The target was a DUF4178 domain-containing protein from Streptosporangiaceae.

Target sequence: MVGKRLIQVRRAFYEFEGTVERDEGLIELSFSDGVSVRFDVGADGESLATREGPWVDPFAPPHSIENEEYIRTHGKYSAFDVSVEDPYREMIGREVSGVHSVIEQMGHKCSGIVIEFGDLRLLIEVVADGLYVSYSGA

Starting nanobody, numbered sequentially along the chain: QVKLEESGGGLVQAGGSLRLSCAASGRTFTIRNMGWFRQTPGKERELVAAIRWSDGITHYADSVKGRFTISRDNAKSTVYLQMNSLKPEDTAVYYCAALRIKSPGFYWGPGTQVTVSS

In silico complex, binder last:
Amino acid sequence: MVGKRLIQVRRAFYEFEGTVERDEGLIELSFSDGVSVRFDVGADGESLATREGPWVDPFAPPHSIENEEYIRTHGKYSAFDVSVEDPYREMIGREVSGVHSVIEQMGHKCSGIVIEFGDLRLLIEVVADGLYVSYSGA
Amino acid sequence: QVKLEESGGGLVQAGGSLRLSCAASGRTFTIRNMGWFRQTPGKERELVAAIRWSDGITHYADSVKGRFTISRDNAKSTVYLQMNSLKPEDTAVYYCAALRIKSPGFYWGPGTQVTVSS
């Protein structure tokens, strides 16, 4: 990731009956060279899972009639482009200057990652089955 | 993590019945809903039935409404699919699936074959 220029950020949030659960969810970073990296909760609910490629919505349009009924009654995760929202908008167009793993105090698992964009830092962490994003910087 | 184990598949004559079971083990409090998908060779998996874990609200594909019933036993962390009036077109591999509460991923079972002969 170091040296890659960020051009898009997406989040996968759960939506149901017009309400979007925005407190936690997968984050996807897309770079100018066409590479995407996505971060999610590992199967154990404690580890950070990192994968290359964009998140693929299994219920992406066009929907069958049956899938529309399912979505209406049960909800689904959807991809949301958050590139123009805080904190992400200040990071768009910047190059990754550093990447650092976050290791739990017991030293067993990678639970997060810090991605640096110059003086801005994006913190991605897994806590209690959820993926959370925060930032710091100028 | 969650492990899903299906049982109850097999061979049955048209008009017959089968009951599928899917037992969930491990971190089952991380399940948002459960359901069944089916797949025939050369086709995509399709949703058959789903049940919301918290309150038991169900959904059925139109092709199975009135013939299939999904139910749950929360004490055993198990869902059931009662399949009645089976037709040859119901022949497929049936997969148990569970949607996670804080992640877009699914947990999947290994699948069980259902074959309906005419």
């Amino acid at each position: 990731m170091v040296g890659k220029r960020l051009i898009q950020v997406r989040r996968a949030f759960y939506e149901f009956e017009g309400t979007v659960e925005r407190d936690e969810g997968l984050i996807e970073l897309s770079f100018s060279d066409g590479v995407s990296v996505r971060f999610d909760v590992g199967a154990d609910g404690e580890s950070l899972a990192t994968r290359e490629g964009p998140w693929v919505d299994p219920f992406a349009p066009p929907h069958s009639i049956e899938n529309e009924e399912y979505i209406r009654t049960h909800g689904k995760y959807s991809a949301f482009d958050v590139s123009v929202e805080d904190p992400y908008r200040e990071m768009i167009g910047r190059e990754v200057s550093g990447v650092h793993s976050v290791i739990e105090q017991m030293g067993h698992k990678c639970s997060g990652i810090v991605i640096e964009f110059g003086d801005l830092r994006l913190l991605i962490e897994v806590v209690a089955d959820g993926l959370y994003v925060s930032y710091s910087g100028a | 993590q969650v492990k899903l184990e299906e049982s109850g598949g097999g061979l049955v004559q048209a008009g017959g019945s089968l009951r599928l079971s899917c037992a969930a083990s491990g971190r089952t409090f991380t399940i948002r809903n459960m359901g069944w998908f089916r797949q025939t060779p050369g086709k995509e998996r399709e949703l058959v039935a789903a049940i919301r874990w918290s309150d038991g609200i169900t959904h059925y594909a139109d092709s199975v409404k009135g013939r299939f019933t999904i139910s749950r036993d929360n004490a055993k962390s198990t869902v059931y699919l009662q399949m009645n009036s089976l037709k040859p077109e119901d022949t497929a591999v049936y997969y148990c699936a569970a949607l996670r509460i804080k992640s877009p991923g699914f947990y999947w079972g290994p699948g069980t074959q259902v074959t309906v002969s005419s």

All structures, and all judgments of whether a mutation strengthened, weakened or preserved binding, were computed rather than measured.

The first design combined R27W in the binder's CDR1 with F106Y in CDR3. Arg27 had formed a salt bridge with target Asp129, while Phe106 had no steady partner. The prediction was that the pair enhanced binding, and both mutations were carried forward. Trp27 made no lasting contact, but Tyr106 lay against target Pro58, Phe59 and Tyr77 and hydrogen-bonded to the Tyr77 backbone. The added hydroxyl may have anchored the ring, although neither mutation was tested alone.

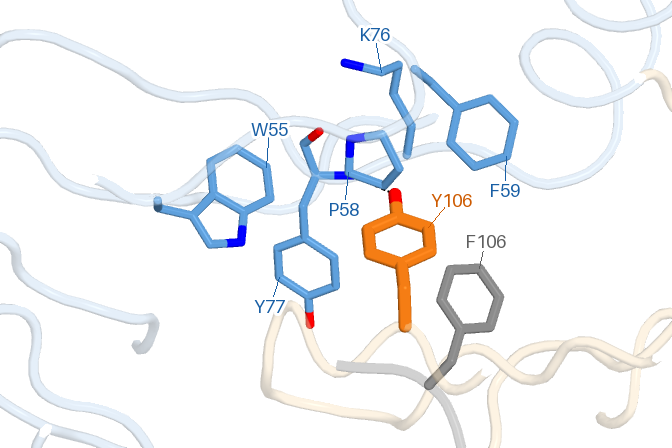
F106Y is shown with target Trp55, Pro58, Phe59, Lys76 and Tyr77, with the old side chain gray, the new one orange and target residues blue. Each close-up shows one of several predicted models, with close polar atoms joined by dashes; the description keeps to bonds found in a majority of the models.

H59L changed a CDR2 histidine that rested against target Thr73 and His74. The computed verdict was detrimental, and the histidine stayed. Leu59 met target Glu69 and Tyr70 instead, while binder Lys102 lost its backbone hydrogen bond to target Tyr77 and binder Tyr106 lost its packing there. The leucine may have shifted the binder along the target's helix at the expense of CDR3.

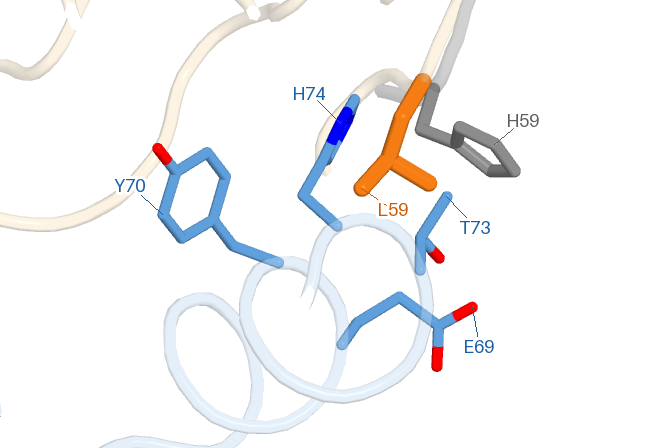
H59L is shown with target Glu69, Tyr70, Thr73 and His74.

I51A shortened a CDR2 residue that only grazed target His74. The modelled interface was likely worse than that of the best design so far, so Ile51 was kept. Ala51 grazed the same histidine, and the contacts did not explain the loss. This position usually faces a nanobody's core, so the larger side chain may have supported the loop from within.

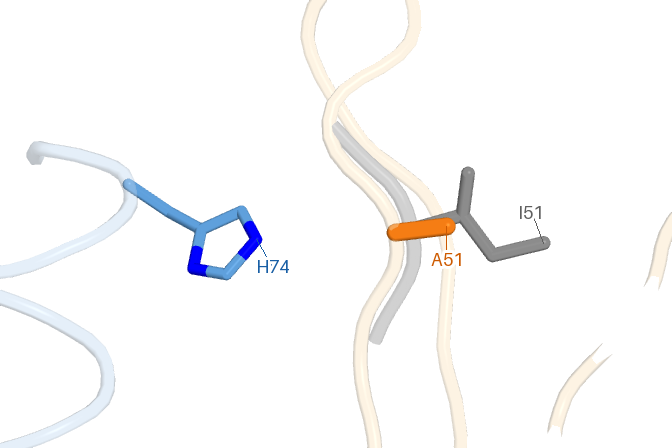
I51A is shown with target His74.

S103D replaced a CDR3 serine that hydrogen-bonded to target Asp40, touched Val41 and bonded through its own backbone to Tyr77. The mutation was predicted to strongly disfavor complex formation and was dropped. The binder could not be placed reliably on the target. The likely cause was that a small hydrogen-bond donor had become a carboxylate, which would repel Asp40.

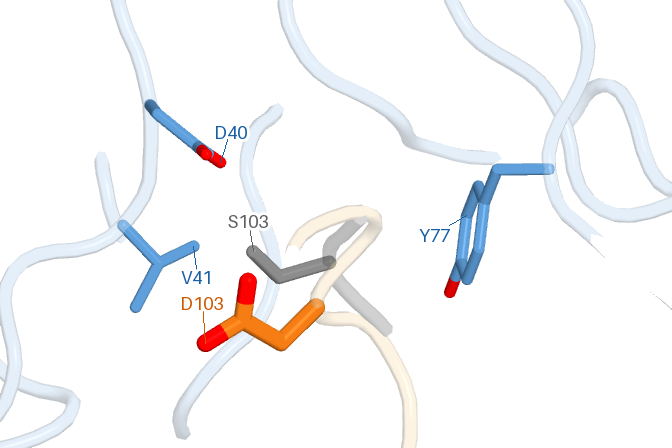
S103D is shown with target Asp40, Val41 and Tyr77.

Y106G removed the CDR3 tyrosine that lay against target Pro58, Phe59 and Tyr77 and bonded to the Tyr77 backbone. With glycine there, predicted binding appeared greatly diminished, and Tyr106 was retained. No dependable model of the complex emerged. Glycine would leave that nonpolar patch uncovered and loosen the loop, which fitted the idea of the tyrosine as an anchor.

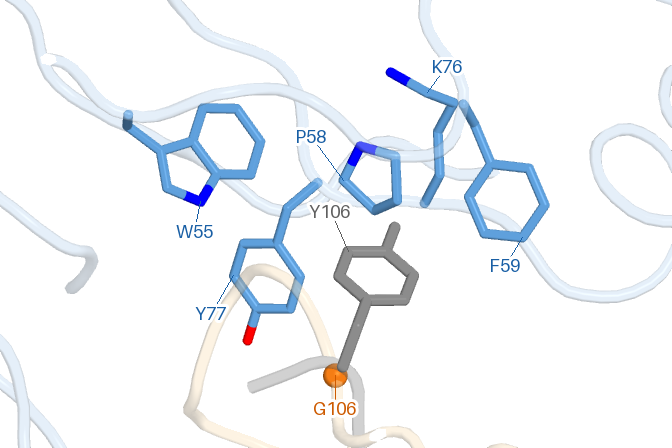
Y106G is shown with target Trp55, Pro58, Phe59, Lys76 and Tyr77.

The next design paired N33E in CDR1 with R52P in CDR2. Asn33 had hydrogen-bonded to target Tyr70 and nestled against it and His74, while Arg52 had bonded to the backbone of target Thr73. The prediction was a sharp reduction in binding, and neither mutation was kept. The binding geometry was left uncertain. Glutamate would bring length and charge to a snug site, and proline could not donate the arginine's hydrogen bond, but their effects could not be separated.

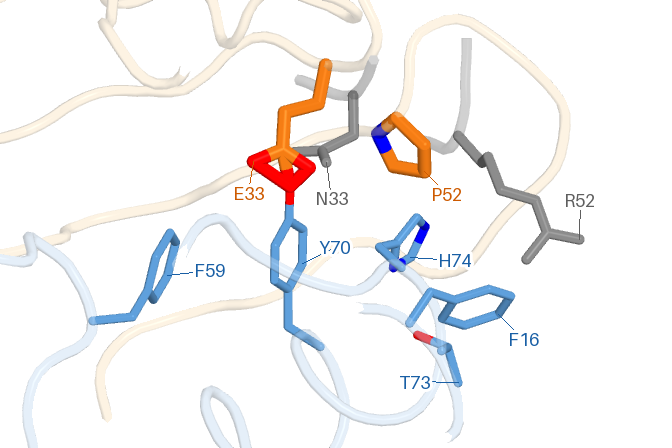
N33E and R52P are shown with target Phe16, Phe59, Tyr70, Thr73 and His74.

R100N altered a CDR3 arginine that leaned on target Val41 and hydrogen-bonded to the backbone of Gly42. The variant was computed to be highly detrimental and was set aside. It gave no trustworthy contacts to inspect. Asparagine can also donate hydrogen bonds, but it was probably too short to reach the same backbone, and it lacked a positive charge to complement this acidic region of the target.

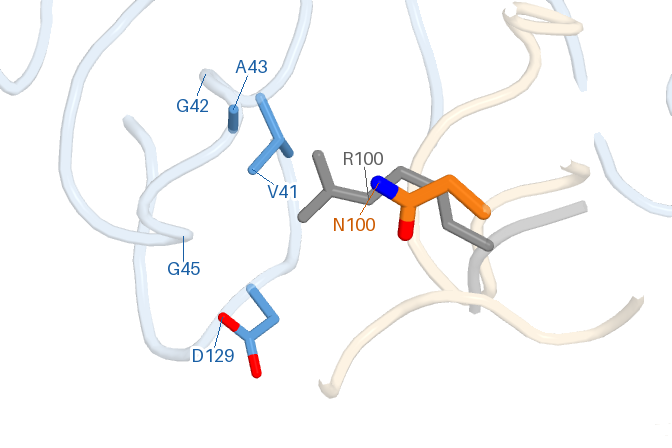
R100N is shown with target Val41, Gly42, Ala43, Gly45 and Asp129.

R100Y and P104G were then made together in CDR3. Arg100 had engaged target Val41 and Gly42, and Pro104 had sat among target Ala12, Leu26, Asp40, Trp55 and Tyr77. The interface was predicted to be far worse than that of the best design so far, and both mutations were discarded. No convincing bound arrangement was found. Glycine probably emptied a largely hydrophobic pocket, and tyrosine may have been a poor substitute for the flexible, charged arginine. Either could have driven the loss.

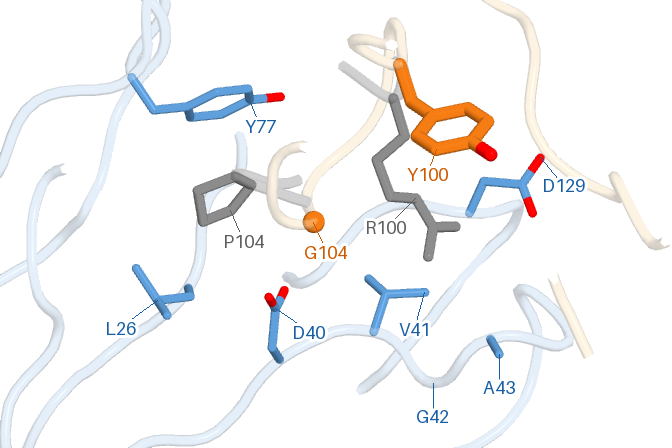
P104G and R100Y are shown with target Leu26, Asp40, Val41, Gly42, Ala43, Tyr77 and Asp129.

Another design joined F29Y in CDR1 to S103D. Phe29 had touched target Ala43, and Ser103 had contacted target Asp40, Val41 and Tyr77. By prediction, the pair strongly disfavored complex formation, so it was not adopted. The binder again had no well-defined placement. Since S103D had done the same by itself, this design revealed little about Tyr29, except that it did not rescue the aspartate.

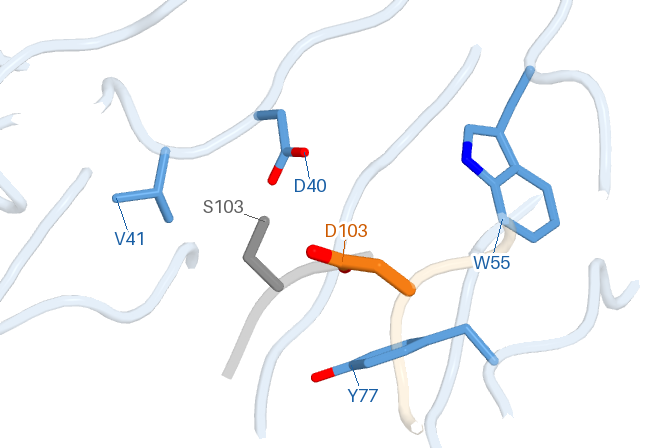
S103D, with the variant laid onto the earlier design's pose, is shown with target Asp40, Val41, Trp55 and Tyr77.

I101M exchanged a CDR3 isoleucine that only brushed target Tyr77 and Asp129. In its presence, modelled binding appeared enhanced, and it joined R27W and F106Y in the best design so far. Met101 brushed the same residues just as lightly, so the contacts offered no explanation. An unbranched side chain may have let the loop settle more comfortably.

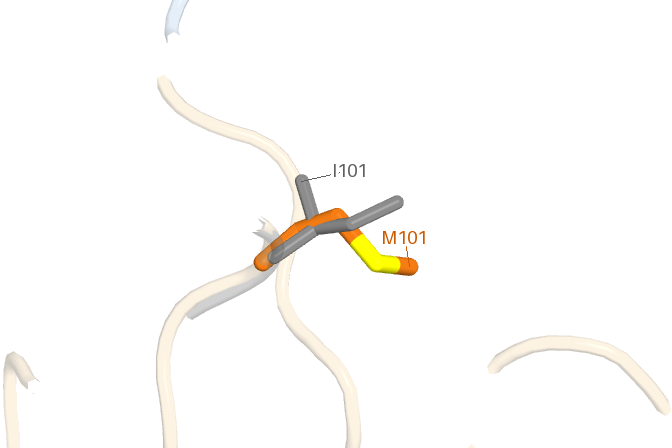
I101M is shown with no target residue close enough to be drawn.

R52D reversed the charge of the CDR2 arginine, which bonded to the backbone of target Thr73 and rested on His74. The computation called this a large reduction in binding, and Arg52 stayed. The complex could not be modelled with confidence. Aspartate is short and cannot donate a hydrogen bond to a backbone carbonyl, so it probably gave up the same link as the earlier proline.

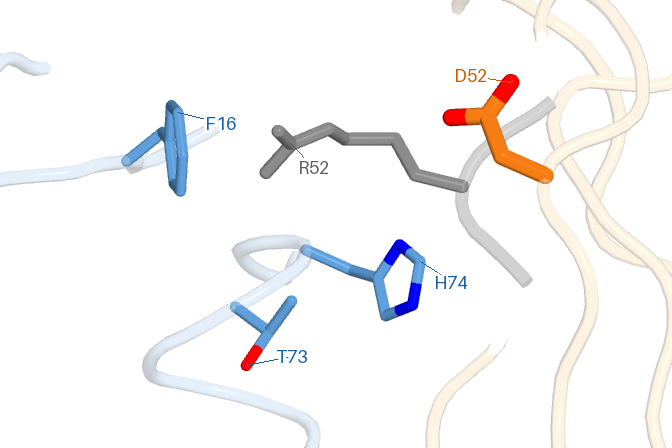
R52D is shown with target Phe16, Thr73 and His74.

T30R in CDR1 came with A50W in CDR2. Thr30 had no persistent target contact, whereas Ala50 sat against target Tyr70 and His74. The predicted verdict was severely detrimental, and neither mutation went forward. No reliable structure of the complex resulted. Tryptophan plausibly overfilled a space suited to a methyl group, although a contribution from Arg30 could not be excluded.

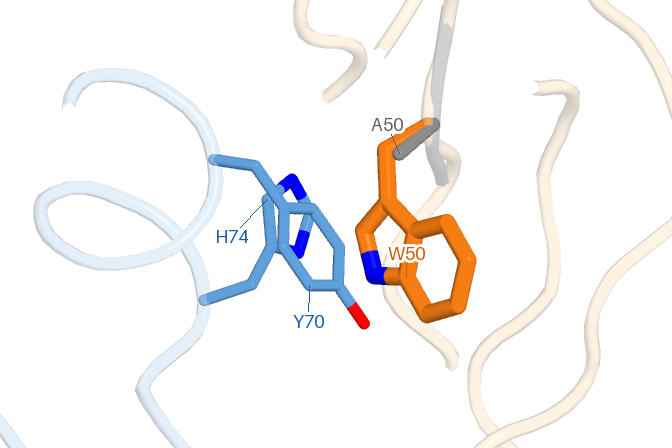
A50W, with the variant laid onto the earlier design's pose, is shown with target Tyr70 and His74.

I51T and R100T changed the CDR2 isoleucine that skimmed target His74 and the CDR3 arginine that held target Val41 and Gly42. The computed interface was likely far worse than that of the best design so far, which remained unchanged. Thr51 still skimmed His74, but Thr100 lost the arginine's partners and made only glancing contact with target Tyr77. Binder Arg32 also lost its hydrogen bond to that tyrosine. Lost reach at position 100 fitted the earlier results, but position 51 had been sensitive too, so both mutations may have mattered.

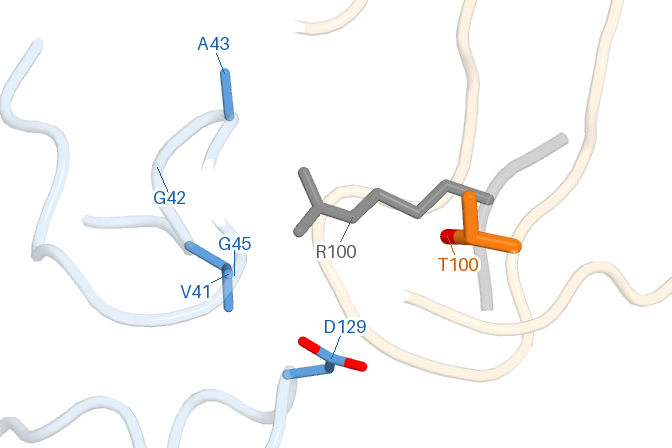
R100T is shown with target Val41, Gly42, Ala43, Gly45 and Asp129.

R100I put a hydrophobic side chain where the arginine met target Val41 and the Gly42 backbone. It was expected to disfavor complex formation heavily and was not kept. The model gave no credible binding position. Isoleucine might suit a neighboring valine, but its side chain offers neither a hydrogen bond nor a charge. Taken together, the replacements here suggested that the site needed arginine's combination of length and a charged, hydrogen-donating tip.

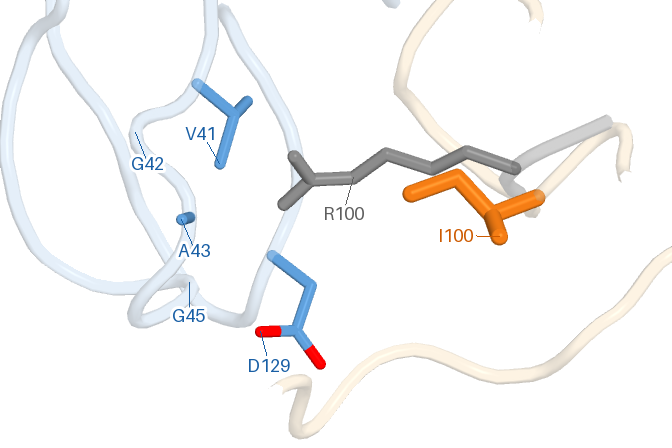
R100I is shown with target Val41, Gly42, Ala43, Gly45 and Asp129.

N33D swapped an amide for a similarly shaped carboxylate in CDR1, where Asn33 hydrogen-bonded to target Tyr70 and lay against it and His74. With this mutation, predicted binding appeared much diminished, and Asn33 was retained. Yet Asp33 preserved those contacts and added a hydrogen bond to His74. Elsewhere, binder Arg32 lost its bond to target Tyr77, and binder Glu46 lost contact with target Glu66. The local contacts did not explain the drop, but partly burying a negative charge may have cost more than the new bond repaid, a penalty that could also have applied to Glu33.

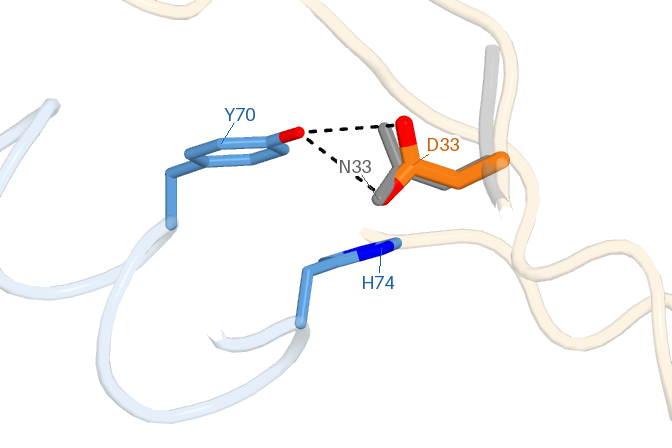
N33D is shown with target Tyr70 and His74.

I57V trimmed one carbon from a CDR2 residue in marginal contact with target His74. The prediction was that it greatly reduced binding, so Ile57 stayed. Val57 remained just as marginal. Binder Arg100 and Ser103 gained contacts with target Tyr77 and Val41, respectively, while the binder's framework Glu44 lost its hydrogen bonding to target Ser64. These distant changes hinted at a shift of the whole binder but did not account for so large an effect.

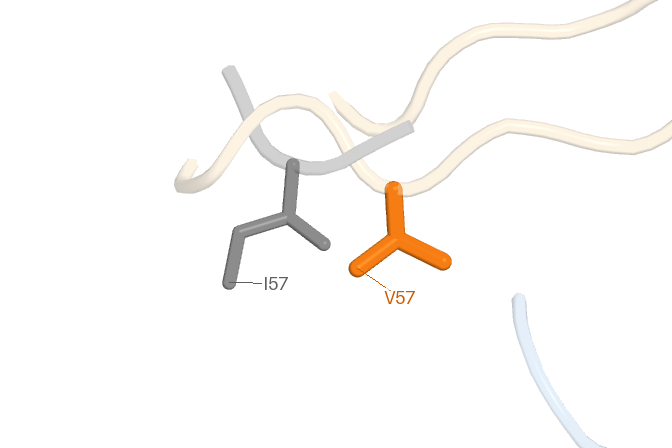
I57V is shown with no target residue near enough to be drawn.

The best design overall carried R27W, I101M and F106Y. It was predicted to bind far better than the starting nanobody, with moderate confidence in the modelled interface.

Final sequence: QVKLEESGGGLVQAGGSLRLSCAASGWTFTIRNMGWFRQTPGKERELVAAIRWSDGITHYADSVKGRFTISRDNAKSTVYLQMNSLKPEDTAVYYCAALRMKSPGYYWGPGTQVTVSS

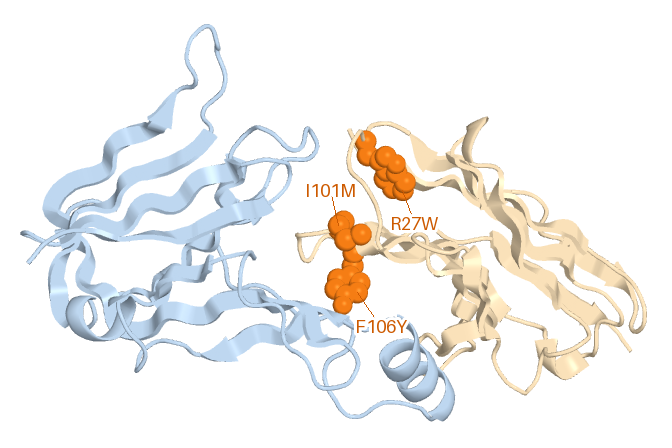
The whole final complex is shown with the target pale blue, the binder pale orange and the side chains that differ from the start as orange spheres.

The predictions favored a binder whose CDR3 gathered around target Tyr77. That meant a long, positive arginine at position 100 to reach target Val41 and Gly42, a small neutral serine at 103 beside target Asp40, and a tyrosine at 106 to cover target Pro58 and Phe59 while bonding to the Tyr77 backbone. Methionine was preferred to isoleucine at 101, for reasons the contacts left open. Binder Lys102 lay by target Glu24 and Asp129, binder Pro104 filled the pocket by target Leu26 and Trp55, and Arg32 of CDR1 paired with target Glu21, though none of these was mutated alone.

Against target Tyr70, Thr73 and His74, the predictions favored a neutral amide at binder position 33, arginine at 52, histidine over leucine at 59 and probably a small residue at 50. They argued against acidic side chains at 33, 52 and 103, against replacing Arg100 and against removing the ring at 106. They also disfavored shortening Ile51 or Ile57, even though both scarcely reached the target.